# Side-chain chemistry at a nanobody interface with a DUF5615 protein

A surface that mixes exposed aliphatic side chains with carboxylates and polar loops poses a chemical problem: a binder must cover the former without leaving the latter stripped of water and unpaired. The site studied here, on a bacterial DUF5615 domain-containing protein, was such a surface.

Target sequence: MRFLADENVPSRIVSHLVETGHDVVDVKELNASRISDNEVVNLAKKQERALITFDKHFANILQYPPRETCGIIVVRIHPSIWEDVTKALDRFFKESNFDDLKGKLVVLTKKGYRISLK

Starting nanobody (VHH) sequence: QVQLQESGGGLVQAGSSLRLACAATGSTDIIPAMGWYRQAPGKQRGMVAIILYLGSTKYADSVKGRFTISRDNAKNTVYLQMNSLKPEDTATYYCHARLNRFEGGTYYKLDYWGQGTQVTVSS

All structures, and all gains, losses and neutral effects, were computed rather than measured. Residues were numbered sequentially along each chain, not by an antibody scheme.

Initially, the binder's CDR1 and CDR2 loops gathered around target L30, while CDR3 reached target V18, E19 and E29. Each step mutated the working design, the best binder so far, and was compared with it.

## S56R

Bearing S56R, the binder was predicted to bind far less strongly. In CDR2, S56 had hydrogen-bonded to target N31 and the backbone of target A32. Arginine was probably too long to preserve these close bonds, and the variant could not be placed reliably.

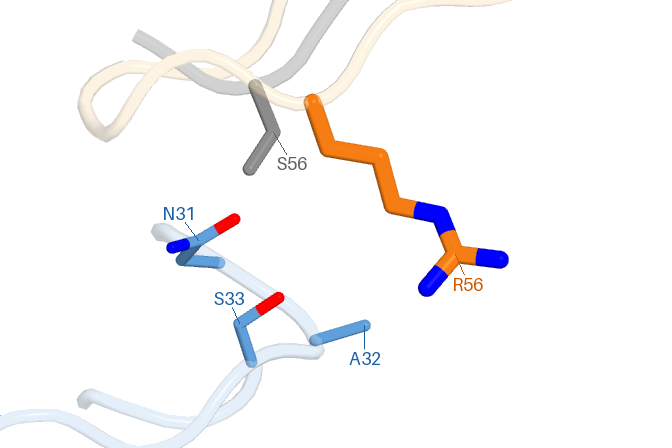
S56R near target N31, A32 and S33, with the old side chain gray, the new one orange and target residues blue. Only one of the repeated predictions is pictured each time, with dashes for its possible hydrogen bonds; the text follows the consensus of the predictions, so the two can differ.

## Y53W/G55N

In the calculations, Y53W/G55N appeared to compromise binding. In CDR2, Y53 had rested against target L30, and G55 had grazed target N31. No dependable structure emerged; either the larger ring or the loss of glycine's flexibility could have disturbed the loop.

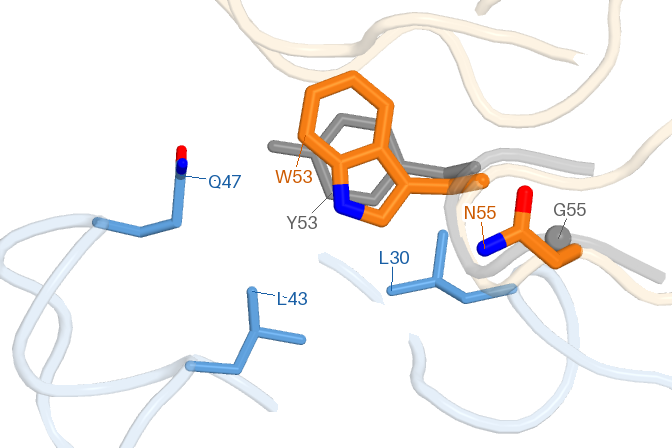
Y53W/G55N with target L30, L43 and Q47.

## N100T/Y107L

Carrying N100T/Y107L, the binder was expected to be weaker than the working design. In CDR3, N100 had hydrogen-bonded to target E29, and Y107 had covered target V18. Threonine may have fallen short of the carboxylate, but the new contacts were uncertain and the mutations were not separated.

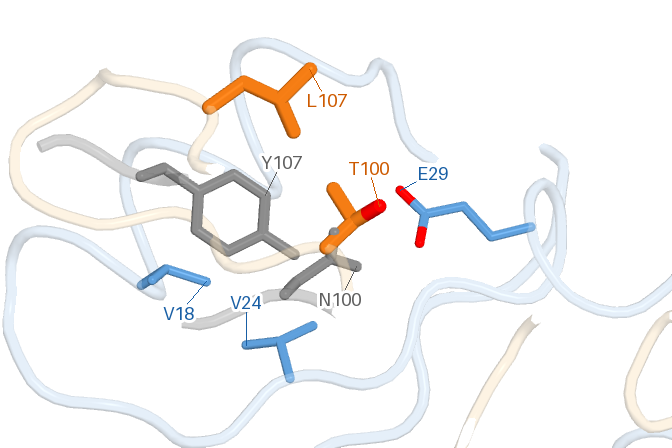
N100T/Y107L overlaid on the earlier pose, with target V18, V24 and E29.

## L54N

L54N was predicted to impair binding severely. L54 of CDR2 had lain against target L30, N31 and I35 and shared a backbone hydrogen bond with that L30. Asparagine is similar in size but polar, suggesting that this patch needed a nonpolar partner.

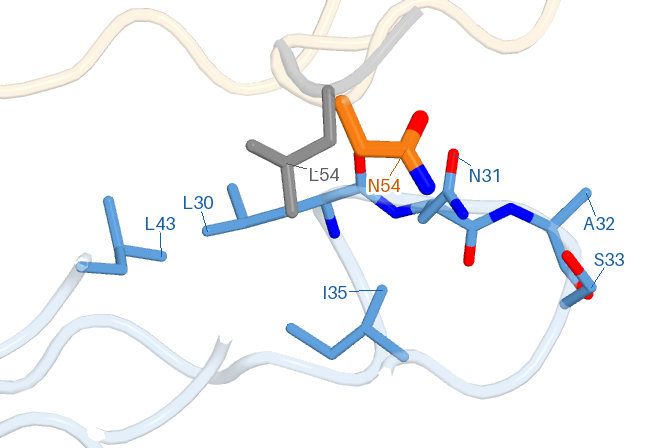
L54N overlaid on the earlier pose, near target L30, N31, I35 and L43.

## L54F/Y107L

With L54F/Y107L, modelled association was favored over the working design, and both mutations were carried forward. F54 kept leucine's contacts and also reached target E39 and L43, whereas L107 only brushed target V18. Binder I30 and Y53 both gained contact with target L43, Y53 formed a backbone hydrogen bond with target L30, and binder D29 no longer lay near the like-charged target D23.

The larger ring plausibly extended the nonpolar cover onto the target helix, although neither mutation was tested alone. The tolerance of Y107L here also pointed to N100T as the earlier liability.

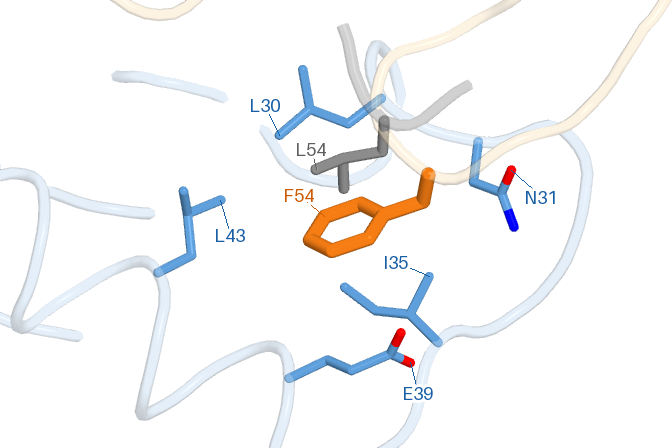
L54F with target L30, N31, I35, E39 and L43.

## R98N

R98N was introduced next, and predicted binding was essentially unchanged. Neither side chain made a lasting target contact from this CDR3 position, which probably explained the indifference. The working design kept R98.

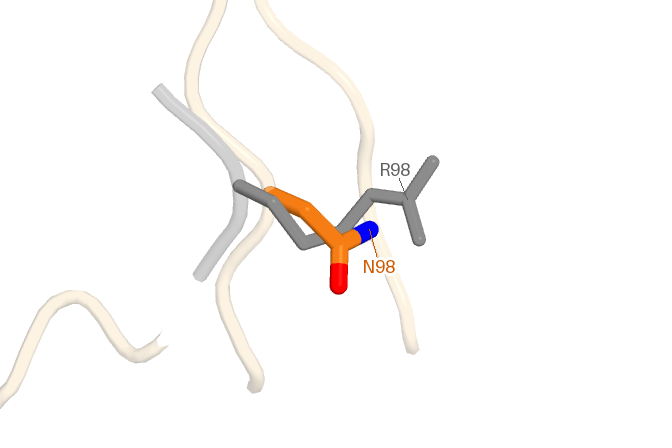
R98N, with no target residue close enough to draw.

## N100G/G105P

Bearing N100G/G105P, the binder was computed to bind far less strongly. Glycine removed the amide that had been available to hydrogen-bond with target E29, while proline constrained a CDR3 position that had skimmed target V18. Either could have unsettled the loop.

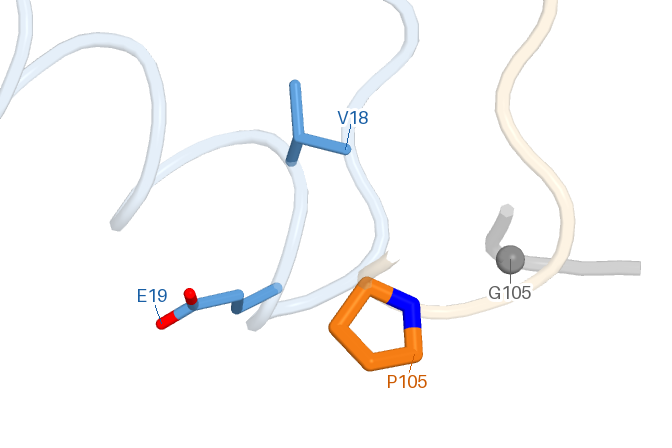
G105P overlaid on the earlier pose, with target V18 and E19.

## I30W/F102N

In the models, I30W/F102N appeared to compromise binding greatly. I30 of CDR1 had nestled among target V25, L30, L43 and Q47, and F102 of CDR3 had lain across target V18, G21, H22 and D23. Tryptophan may have crowded the first patch, or asparagine left the second uncovered.

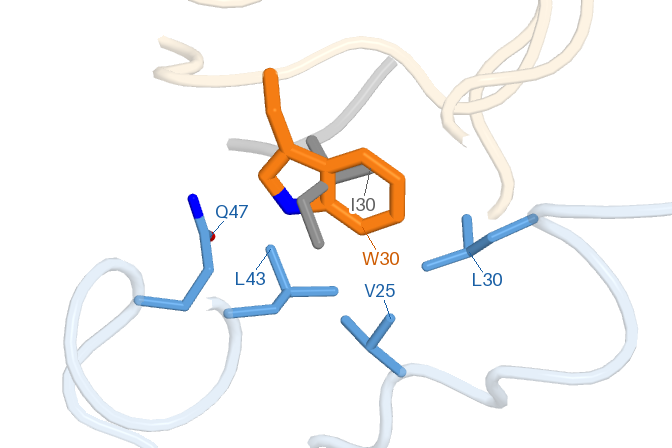
I30W overlaid on the earlier pose, with target V25, L30, L43 and Q47.

## F102K

Carrying F102K, the binder was predicted to be much weaker. Lysine might have paired with target D23, but no convincing binding mode emerged. The broad phenylalanine ring apparently suited target V18 and the neighboring loop better than a flexible, charged chain.

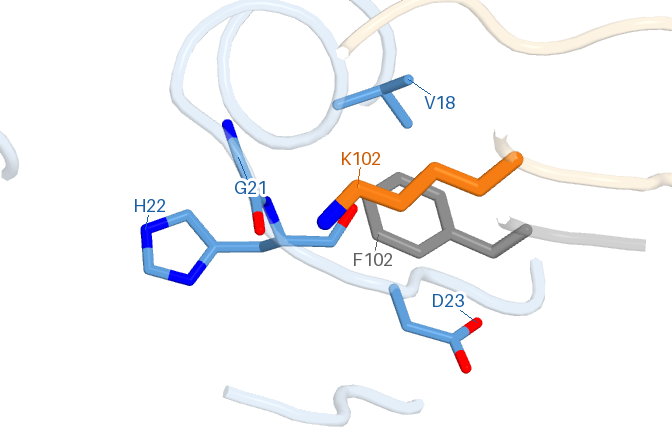
F102K with target V18, G21, H22 and D23.

## I30R/Y53D

I30R/Y53D sharply impaired computed binding. Both original residues had touched target L30 and L43. Burying charges against these leucines would carry a large desolvation cost, a likely explanation, though each mutation's share was unknown.

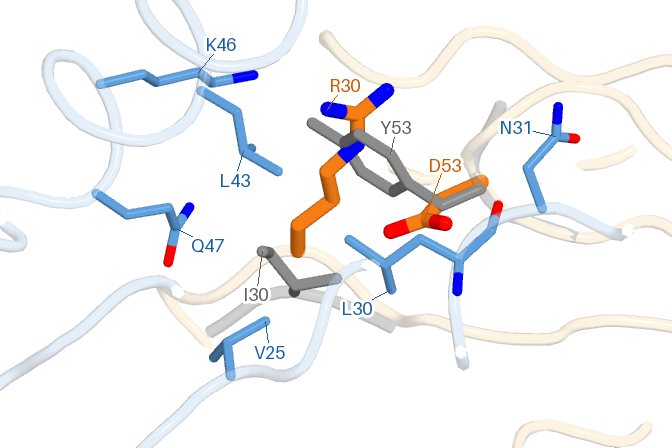
I30R/Y53D overlaid on the earlier pose, near target V25, L30, L43 and K46.

## Y53H

With Y53H, predicted association was disfavored relative to the working design. Histidine retained an aromatic ring, but being smaller and more polar, it probably covered target L30 and L43 less well than tyrosine had. Its own contacts could not be established.

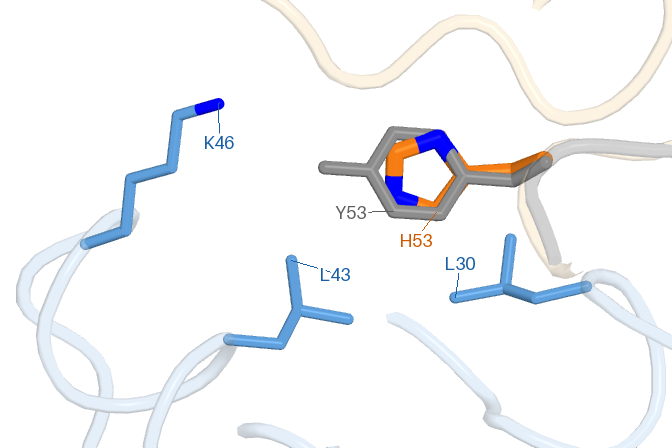
Y53H overlaid on the earlier pose, with target L30, L43 and K46.

## L52I/Y53R

The binder next received L52I/Y53R, and modelled binding declined steeply. L52 of CDR2 had contacted target L30 and N31. Isoleucine's branching may have spoiled that fit, or arginine may have brought an unwelcome charge to the leucines that Y53 had covered.

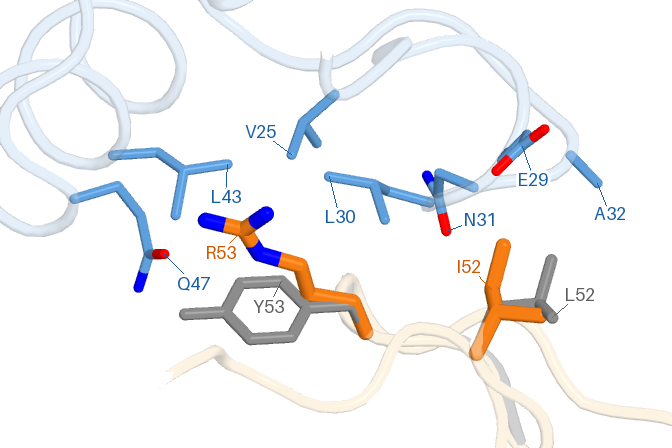
L52I/Y53R overlaid on the earlier pose, near target L30, N31 and L43.

## I30P/S56R

Bearing I30P/S56R, the binder was expected to bind much less strongly. Proline shortened the side chain facing target V25 and L43, and arginine again replaced the serine bonded to target N31 and A32. Because S56R alone had been very damaging, little could be inferred about proline.

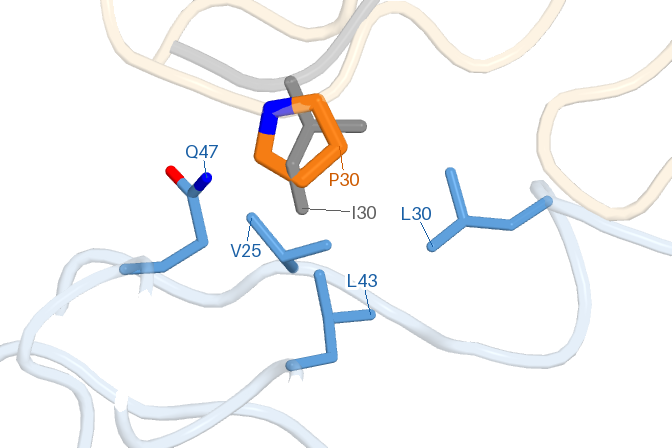
I30P with target V25, L30, L43 and Q47.

## Y53M/N100Y

By calculation, Y53M/N100Y appeared to compromise binding severely. Methionine offered target L30 and L43 a nonpolar chain but no flat ring, while bulky tyrosine replaced the compact partner of target E29. Either could have been responsible.

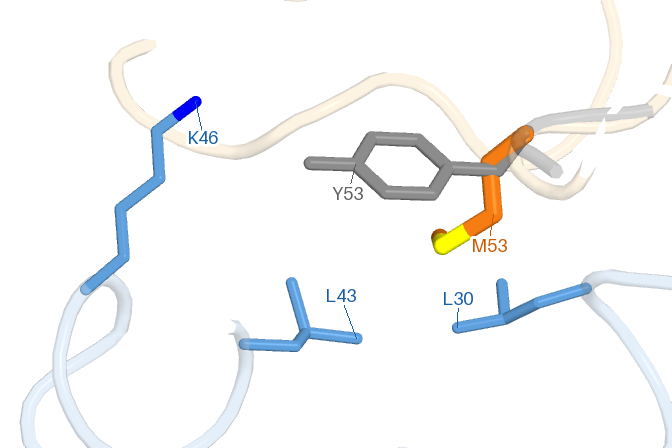
Y53M overlaid on the earlier pose, with target L30, L43 and K46.

## P32L

Carrying P32L, the binder was predicted to be stronger, and it became the working design. In CDR1, proline had touched only target L30, whereas leucine lay against both target E29 and L30. The salt bridge between binder K109 and target E29 was lost, so the added packing, perhaps with a freer backbone, apparently outweighed it.

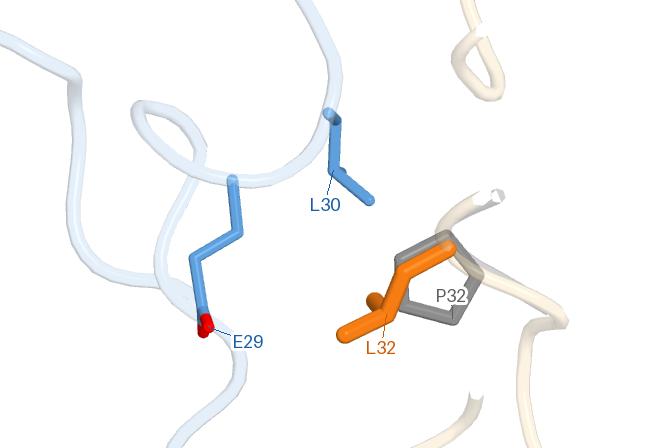
P32L with target E29 and L30.

## L32Q/G105L

L32Q/G105L greatly impaired modelled binding. Glutamine put a polar amide where leucine had met target E29 and L30, and G105L added bulk where glycine had only grazed target V18. Poorer packing and a distorted CDR3 were both plausible, with no reliable structure to distinguish them.

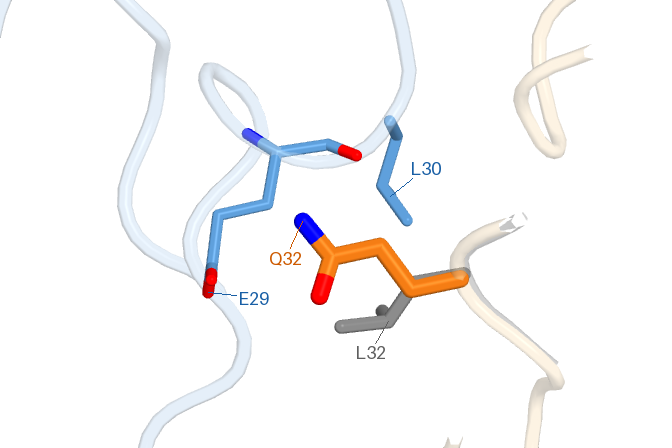
L32Q overlaid on the earlier pose, with target E29 and L30.

## T106K/Y108H

With T106K/Y108H, computed association was favored over the working design, and both mutations were kept. Neither CDR3 position touched the target consistently before or after, so the contacts did not explain the gain.

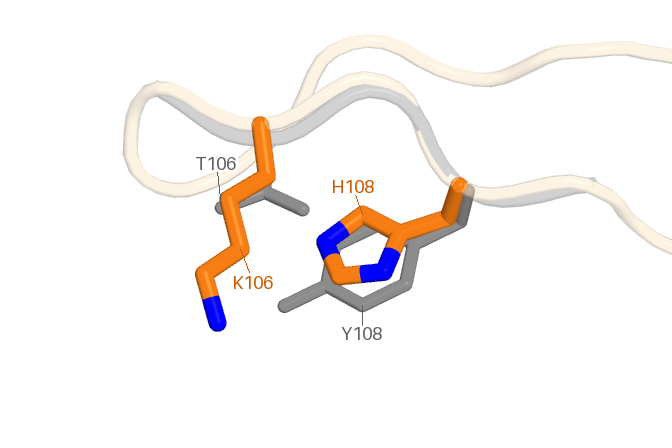
T106K/Y108H, with no target residue close enough to draw.

## The design carrying P32L/L54F/T106K/Y107L/Y108H

The best design overall combined these five mutations. It was predicted to bind far better than the starting nanobody, although its interface was modelled with only moderate confidence.

Final sequence: QVQLQESGGGLVQAGSSLRLACAATGSTDIILAMGWYRQAPGKQRGMVAIILYFGSTKYADSVKGRFTISRDNAKNTVYLQMNSLKPEDTATYYCHARLNRFEGGKLHKLDYWGQGTQVTVSS

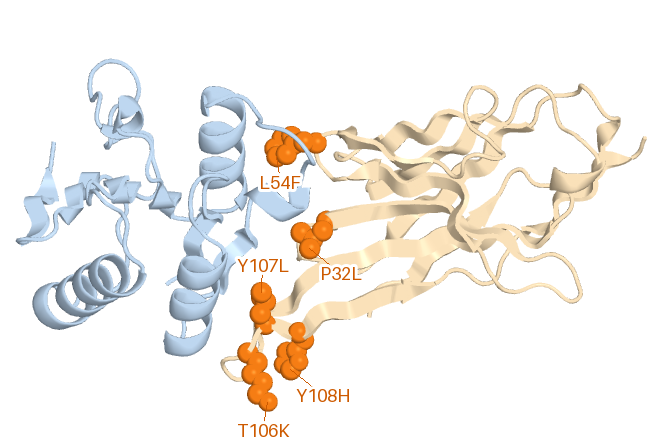
The final complex, with the target pale blue, the binder pale orange and side chains that differ from the start as orange spheres.

The predictions favored a nonpolar cover for target L30 and its neighbors V25, I35 and L43. The binder supplied it through aliphatic side chains at positions 30, 32 and 52, tyrosine at 53, and a hydrophobic residue at 54, where phenylalanine reached furthest. Beyond this core, they favored the ring of F102 against target G21 to D23, and compact hydrogen-bonding partners: S56 for target N31 and A32, and N100 for target E29.

Single mutations argued against histidine at binder position 53, a polar amide at 54, arginine at 56 and lysine at 102. Paired mutations, less decisively, argued against charges in the nonpolar core, extra bulk at 30, and replacement of N100 or of the loop glycines G55 and G105.